# Mutating a minibinder against a Pseudoxanthomonas protein

The target is the Peptidase S12 Pab87-related C-terminal domain-containing protein from Pseudoxanthomonas.

Target sequence, possibly a single domain of the protein: MRLPASLLLAATLCALPWHVAAQAAPDQGVLISQDTLDGYTGRYLTPDRLALRVWREGSVLKLQPDGGAPTTLIADSETTFHTSGGAARVEFAFDAADQVSHLLLVQGGATVKALRQQ

Starting minibinder: MSEEERRARIQIAFFILVPIRLALKMAIRELEEETGLKEEAERAEEAVDRILRALMAFLNELLNQ

Predicted starting complex, target first:
Amino acid sequence: MRLPASLLLAATLCALPWHVAAQAAPDQGVLISQDTLDGYTGRYLTPDRLALRVWREGSVLKLQPDGGAPTTLIADSETTFHTSGGAARVEFAFDAADQVSHLLLVQGGATVKALRQQ
Amino acid sequence: MSEEERRARIQIAFFILVPIRLALKMAIRELEEETGLKEEAERAEEAVDRILRALMAFLNELLNQ
């Protein structure tokens, strides 16, 4: 039995109302150790092969989609961030060895999974 | 309007395009699987790439002004 991957992707798009930008108004966020932030750095690739670059500058992470401009990630928790200005949210996810395996980029109710490239 | 606010609004547009790009490419792939029209699907993907590159270039130019 083969289910197309697009069907599974569409099912993850339902009903997470992350329109709570008013909740996370300040741009300072939660302080996260530099060792933790360094664990998130790297290059991530979406299913449609768009590269997302993540790196640390001081105490903050930066995110840049290929062809786009860099933006600052502001921590909401140890693993969840929002972009400066609140356009999108990013969640880092781990494999069984407690290493980051992918990130989830959430924008406007859509979730895009990007796999970490070694 | 402040420069920081202007940049934030332009950056919103960048992030809107990420899931749109994925949705368009997945739709093309699904139609290719259903129809077998491989050359037509390749042309459609190239058209999506061209449009999105042009939009990204436009947004980058706005950020640098």
């Amino acid at each position: 039995m083969r289910l197309p991957a697009s069907l599974l992707l569409a099912a993850t798009l339902c009903a997470l109302p992350w329109h709570v930008a008013a909740q996370a108004a300040p741009d300072q966020g939660v302080l996260i150790s530099q060792d933790t932030l360094d664990g998130y750095t790297g290059r991530y690739l979406t299913p449609d092969r768009l590269a997302l670059r993540v790196w640390r500058e001081g105490s903050v992470l930066k995110l840049q989609p290929d062809g786009g401009a860099p933006t600052t990630l502001i921590a909401d928790s140890e693993t969840t961030f929002h972009t400066s200005g609140g356009a999108a949210r990013v969640e880092f996810a781990f494999d069984a060895a407690d290493q980051v395996s992918h990130l989830l980029l959430v924008q406007g109710g859509a979730t895009v999974k990007a796999l970490r490239q070694q | 309007m402040s420069e920081e606010e202007r940049r934030a609004r332009i950056q919103i547009a960048f992030f809107i395009l990420v899931p749109i790009r994925l949705a368009l490419k997945m739709a093309i792939r699904e139609l290719e699987e259903e129809t077998g029209l491989k050359e037509e699907a390749e042309r459609a993907e190239e058209a999506v790439d061209r449009i999105l590159r042009a939009l990204m270039a436009f947004l980058n130019e706005l950020l640098n002004q």

Every structure and binding effect described here is a computed prediction, not a measurement.

## 1. Leucine 22 to tyrosine

In the starting design, our first parent, Leu22 sits on binder helix 1 and rests against target Leu9, Pro47, Asp48 and Val112. The calculation is indifferent to tyrosine here, so the parent stays. The ring keeps Pro47, Asp48 and Val112 but loses Leu9, and binder Val18 slips off Val112. There appears to be room for a larger side chain, but no reward for it.

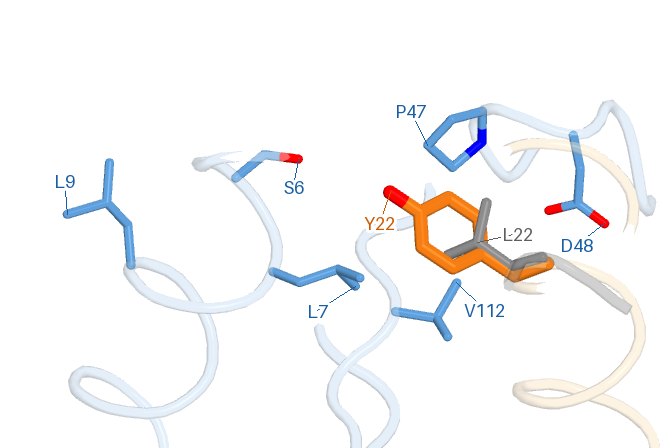
Leucine 22 to tyrosine, with the old side chain gray, the new one orange, and target residues including Leu9, Pro47, Asp48 and Val112 blue. Here and below, any dashes link polar atoms that lie close in one sampled model; the text follows the consensus of the predictions, so the two can differ.

## 2. Alanine 8 to serine

Binder Ala8, early in helix 1, only grazes Gly85 in a target loop. Serine comes out level with the parent and is not carried forward. It brushes Gly85 just as lightly, which suggests that the added hydroxyl finds no useful partner at this edge of the site.

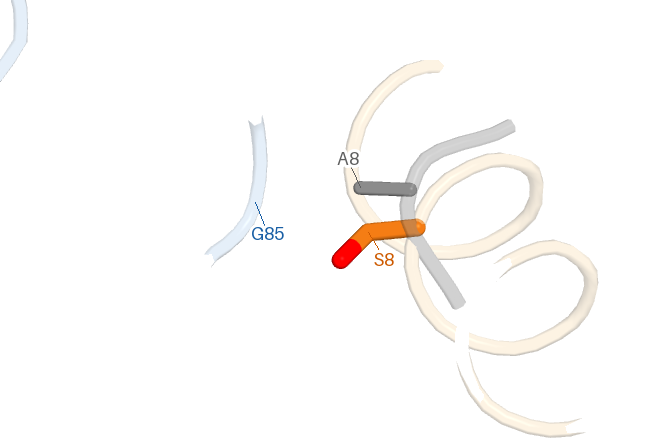
Alanine 8 to serine, beside target Gly85.

## 3. Arginine 21 to tyrosine

Arg21, on helix 1, lies against target Asp48, forms a salt bridge with it and hydrogen bonds to its backbone. The tyrosine mutant is strongly disfavored by the calculation. The binder can no longer be placed reliably, so there are no new contacts to read. A rigid, neutral ring probably cannot replace a flexible cation that engages both the carboxylate and the main chain.

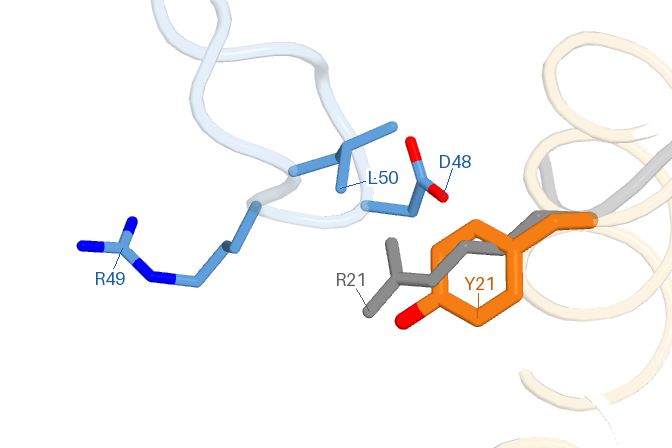
Arginine 21 to tyrosine, superimposed on the parent's pose near target Asp48, Arg49 and Leu50.

## 4. Glutamate 33 to arginine and methionine 56 to lysine

Glu33 on helix 1 has no lasting contact with the target, while Met56 on helix 2 leans on target Gly67. The calculation disfavors the pair, and the mutant's position on the target becomes uncertain. Putting a charge where methionine covers a glycine loop could be costly, but neither mutation is tested alone, so either may be responsible.

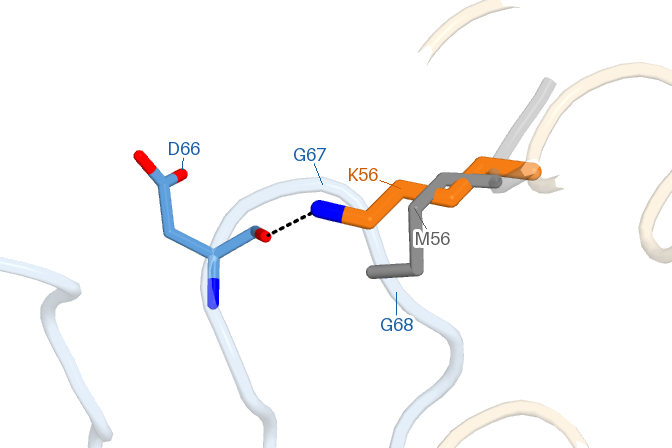
Methionine 56 to lysine, with target Asp66, Gly67 and Gly68.

## 5. Valine 18 to alanine

Val18, midway along helix 1, nestles against Leu50, Leu105 and Val112 on the target's strands. Alanine is heavily disfavored, and no dependable arrangement of the complex emerges. Removing valine's branch likely leaves a gap over this hydrophobic patch, one that the helix cannot easily close.

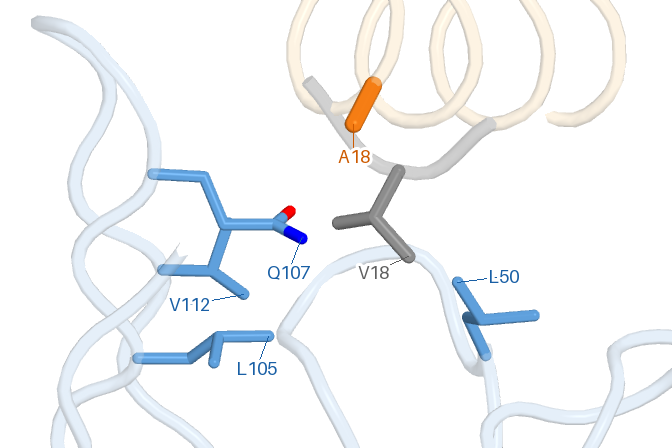
Valine 18 to alanine, facing target Leu50, Leu105, Gln107 and Val112.

## 6. Leucine 63 to alanine

The binder's Leu63, near the end of helix 2, makes only glancing contact with target Ala69. The calculation strongly disfavors alanine and cannot settle on a placement for the binder. So faint a contact does not explain the result. Leucine may help hold the binder's own helices together, though that is conjecture.

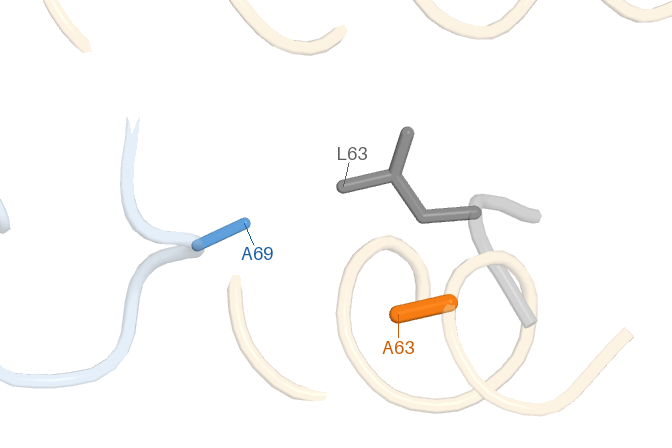
Binder leucine 63 to alanine, overlaid on the parent's pose beside target Ala69.

## 7. Leucine 52 to tyrosine

Leu52 on helix 2 has no consistent partner on the target. Tyrosine is favored by the calculation, and this mutant becomes the parent. Tyr52 reaches target Leu50 and hydrogen bonds to the backbone of Asp66. On helix 1, Val18 gains target Pro65 and Pro19 gains target Val112. Tyrosine plausibly suits the spot because it offers a flat face to the leucine and a hydroxyl to the neighboring loop.

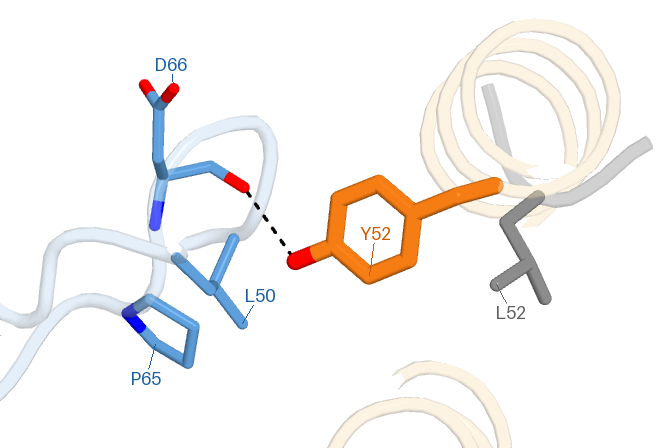
Leucine 52 to tyrosine, with target Leu50, Pro65 and Asp66.

## 8. Leucine 22 to alanine

In the new parent, binder Leu22 touches target Pro47, Asp48 and Val112, and its backbone hydrogen bonds to Asp48. The calculation comes down against alanine. Only a light touch on Asp48 survives. Since tyrosine is tolerated here, the position seems to need enough bulk to span the loop and Val112, more than it needs leucine itself.

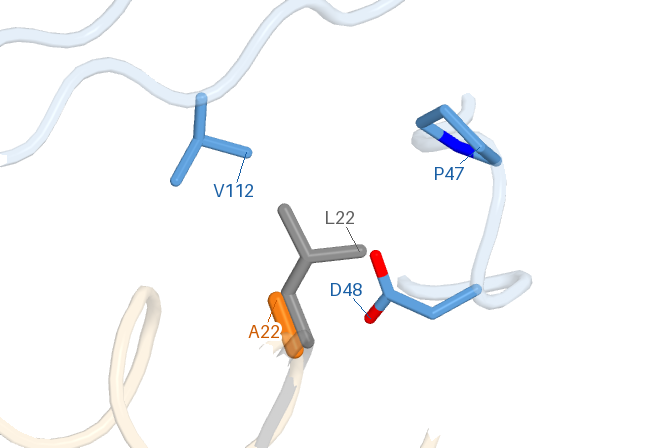
Leucine 22 to alanine, near target Pro47, Asp48 and Val112.

## 9. Arginine 21 to proline

Binder Arg21 now lies against target Leu50 as well as holding Asp48 through its salt bridge and hydrogen bond. Proline is disfavored by a wide margin, leaving no trustworthy model of the complex. It cannot reproduce arginine's polar contacts, and it lacks the amide hydrogen that a helix relies on. Both defects may contribute.

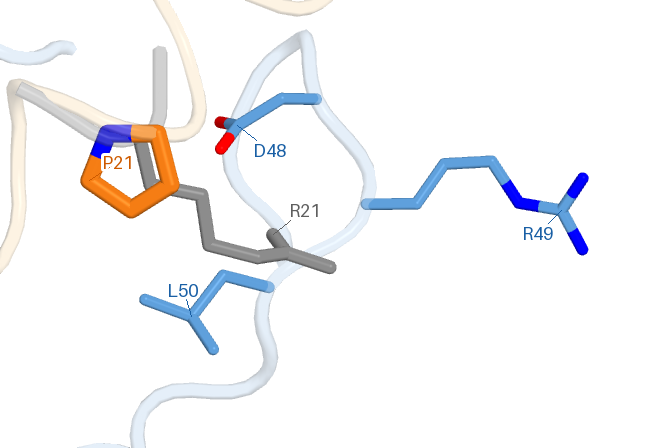
Arginine 21 to proline, placed on the parent's pose with target Asp48, Arg49 and Leu50.

## 10. Lysine 25 to threonine

Lys25, one turn beyond Arg21 on helix 1, rests on target Asp48 without forming a salt bridge. The calculation favors threonine, which joins Tyr52 in the parent. Thr25 still touches Asp48, and on helix 2, Arg53 gains a salt bridge to target Asp66. The shorter side chain may let the binder settle a little differently, since the local contact alone does not account for the gain.

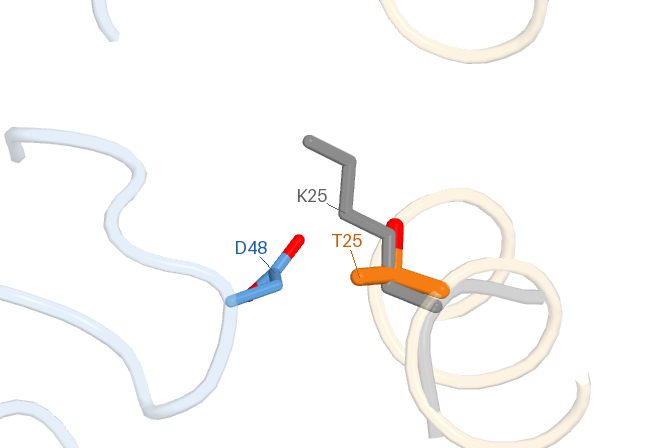
Lysine 25 to threonine, against target Asp48.

## 11. Arginine 53 to lysine

This mutation keeps the positive charge of binder Arg53, the residue now paired with target Asp66. Lysine is disfavored by the calculation. It makes no persistent contact with the target, although binder Phe15 picks up target Pro65. Arginine's longer reach and broad guanidinium group are probably what allow the salt bridge to form.

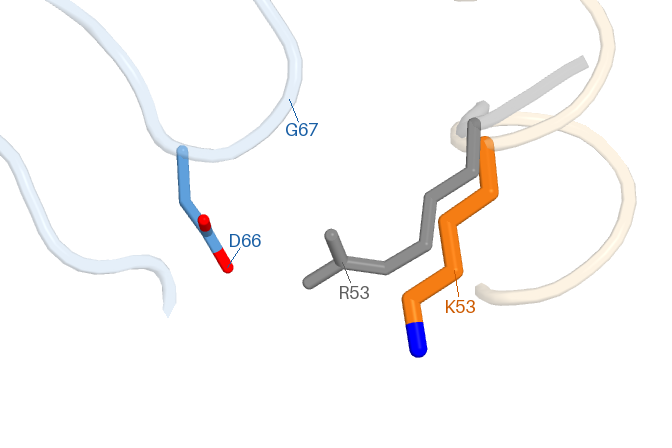
Arginine 53 to lysine, near target Asp66 and Gly67.

## 12. Isoleucine 12 to alanine and leucine 22 to histidine

Both residues lie on helix 1, Ile12 against target Ala87 and Leu22 against target Pro47, Asp48 and Val112. The double mutant is neither favored nor disfavored, and the parent is retained. Ala12 scarcely reaches Ala87, while His22 keeps leucine's neighbors and hydrogen bonds to Asp48. Binder Val18 and Pro19 both lose Val112. Histidine fits the idea that position 22 needs bulk, though opposing effects could be cancelling.

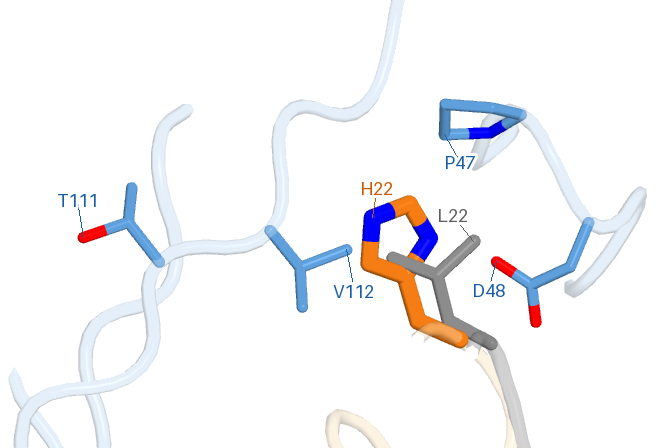
Leucine 22 to histidine, with target Pro47, Asp48, Thr111 and Val112.

## 13. Asparagine 60 to proline

Asn60, late in helix 2, hydrogen bonds to the backbone of target Gly67. The calculation disfavors proline, which makes no stable target contact. Binder Phe14 also leaves target Gly68 and Ala69, and binder Met26 leaves Asp48. New contacts from binder Phe15 to Pro65 and binder Ile16 to Gln107 evidently do not compensate. The likely costs are the missing hydrogen bond and a distorted helix beside the glycine loop.

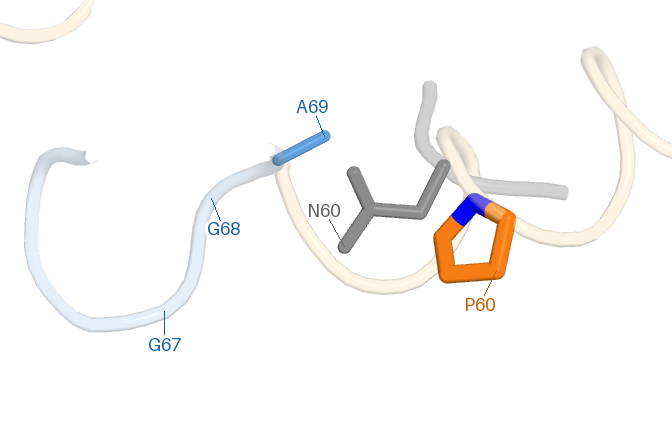
Asparagine 60 to proline, beside target Gly67, Gly68 and Ala69.

## 14. Glutamine 11 to tyrosine

In this parent, Gln11 on helix 1 merely skims target Thr71, Ser84, Gly85 and Ala87. The calculation shows no real preference for tyrosine, so glutamine stays. Tyr11 lies on target Ala69 and Thr71 and hydrogen bonds to the backbone of Pro70. The contacts do not explain why this closer engagement earns nothing.

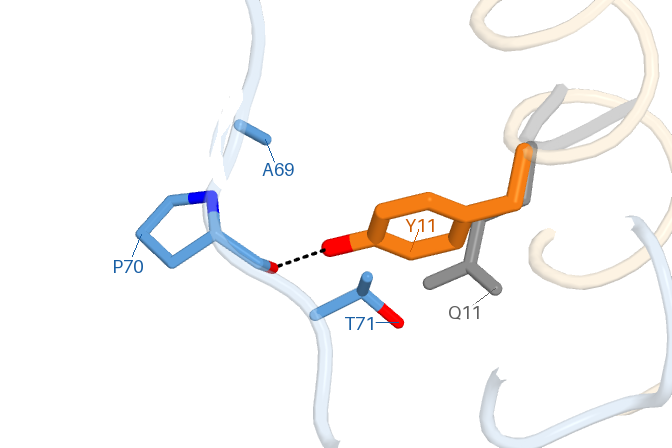
Glutamine 11 to tyrosine, with the parent superimposed on the mutant's pose near target Ala69, Pro70 and Thr71.

## 15. Isoleucine 12 to glutamate and phenylalanine 14 to glutamine

Two hydrophobic residues of helix 1 turn polar: Ile12, which touches target Ala87, and Phe14, which covers target Gly68 and Ala69. Together the mutations are favored by the calculation, and both pass into the parent. Glu12 stays on Ala87, and Gln14 hydrogen bonds to the backbone of Ala69. Binder Phe15 and Met56 gain target Pro65, and binder Ile16 gains Gln107. Polar side chains may suit these loops, whose small residues leave backbone accessible, but the credit cannot be divided between the two.

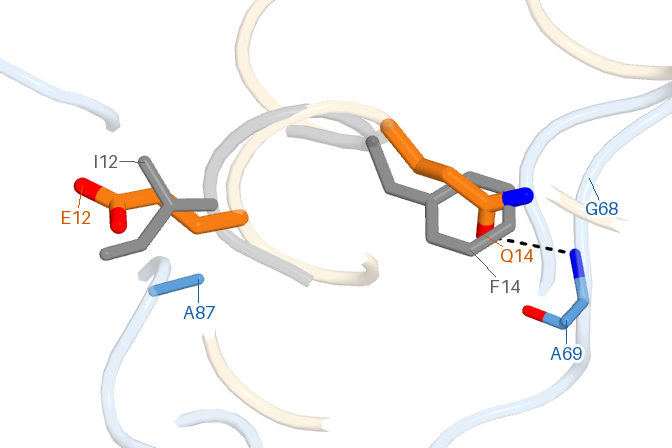
Isoleucine 12 to glutamate and phenylalanine 14 to glutamine, with target Gly68, Ala69 and Ala87.

## 16. Tyrosine 52 to arginine

Binder Tyr52 lies on target Leu50 and hydrogen bonds to the backbone of Asp66. Arginine is sharply disfavored. Yet it keeps both interactions and adds a salt bridge to Asp66, while binder Gln14 gains Gly68. The losses are on helix 1, where Phe15, Pro19 and Met26 part from target Ala87, Val112 and Pro47, respectively. The rigid ring may seat the whole binder in a way that a flexible chain cannot.

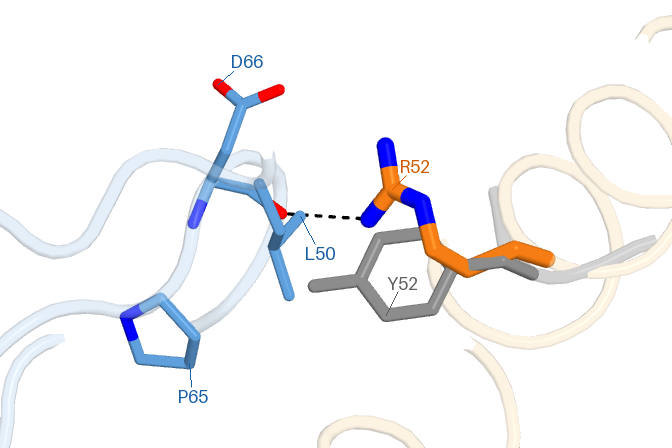
Tyrosine 52 to arginine, near target Leu50, Pro65 and Asp66.

## 17. Phenylalanine 15 to leucine

Phe15 on helix 1 is surrounded by the target's Leu63, Pro65, Thr71, Thr83, Ala87, Ala88 and Leu105. The calculation rates leucine about even with the parent, which is kept. Leu15 retains only Pro65, but binder Glu12 and Ile16 gain backbone hydrogen bonds to target Gln107, and binder Gln14 meets Gly68. Binder Arg29 also moves away from the like charge of target Arg49. These adjustments may offset the lost packing.

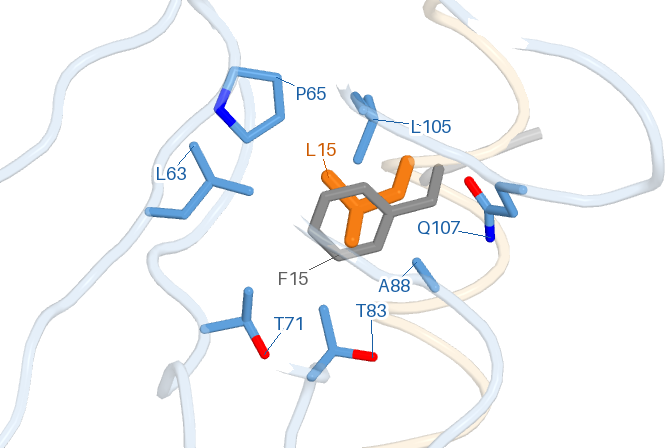
Phenylalanine 15 to leucine, among target Leu63, Pro65, Thr71, Thr83, Ala88, Leu105 and Gln107.

## 18. Tyrosine 52 to methionine

Here a flexible, nonpolar side chain replaces the binder ring that links target Leu50 to the Asp66 backbone. The calculation disfavors it strongly. Met52 finds no regular contact, and binder Pro19, Met26 and Met56 lose target Val112, Asp48 and Pro65, respectively. With leucine and arginine also behind tyrosine, the position seems to call for a ring and a hydrogen-bonding tip together.

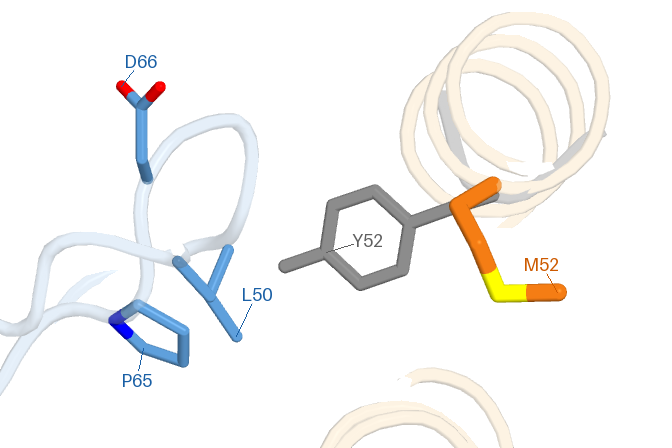
Tyrosine 52 to methionine, with target Leu50, Pro65 and Asp66.

## 19. Arginine 21 to methionine

Binder Arg21 still touches target Leu50 and grips Asp48 by both side chain and backbone. Methionine is disfavored by the calculation, and the parent stands. Met21 only brushes Asp48, and binder Met26 loses that residue too. Methionine is long and comfortable in a helix, which may be why it costs less than tyrosine or proline do in earlier parents, but it lacks arginine's charge and hydrogen-bond donors.

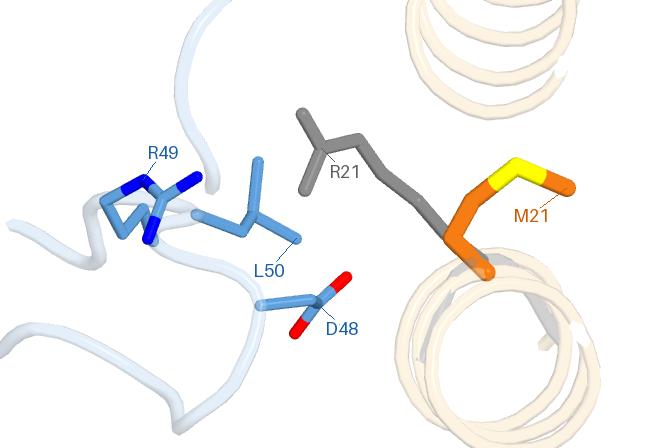
Arginine 21 to methionine, beside target Asp48, Arg49 and Leu50.

## The final design and what the target wants

The best design overall is mutant 15, which the calculation strongly favors over the start and models with a confident interface. It carries isoleucine 12 to glutamate, phenylalanine 14 to glutamine, lysine 25 to threonine and leucine 52 to tyrosine.

Final sequence: MSEEERRARIQEAQFILVPIRLALTMAIRELEEETGLKEEAERAEEAVDRIYRALMAFLNELLNQ

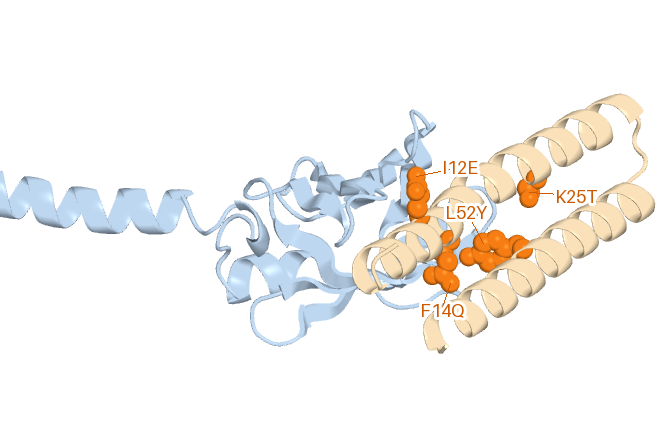
The whole final complex, with the target pale blue, the binder pale orange and the side chains that differ from the start as orange spheres.

The predictions favor a hydrophobic center on helix 1, with binder Val18 over target Leu50, Pro65, Leu105 and Val112. Binder Phe15 packs broadly alongside, although leucine does about as well. Position 22 appears to need a sizable side chain: leucine and tyrosine serve, as does histidine in a double mutant.

Around that center, they favor specific polar partners for the target's loops. Binder Arg21 holds Asp48, Arg53 pairs with Asp66, and Asn60 bonds to the Gly67 backbone. Tyrosine is the preferred residue tried at binder position 52, joining target Leu50 to the Asp66 backbone. Threonine is preferred to lysine at 25, and Glu12 and Gln14 are favored as a pair.

The predictions argue against alanine at binder positions 18, 22 and 63, proline at 21 and 60, and the combination of Arg33 with Lys56. They also disfavor substitutes that keep only part of a residue's chemistry, such as charge alone at 53, length alone at 21, or hydrophobic bulk alone at 52.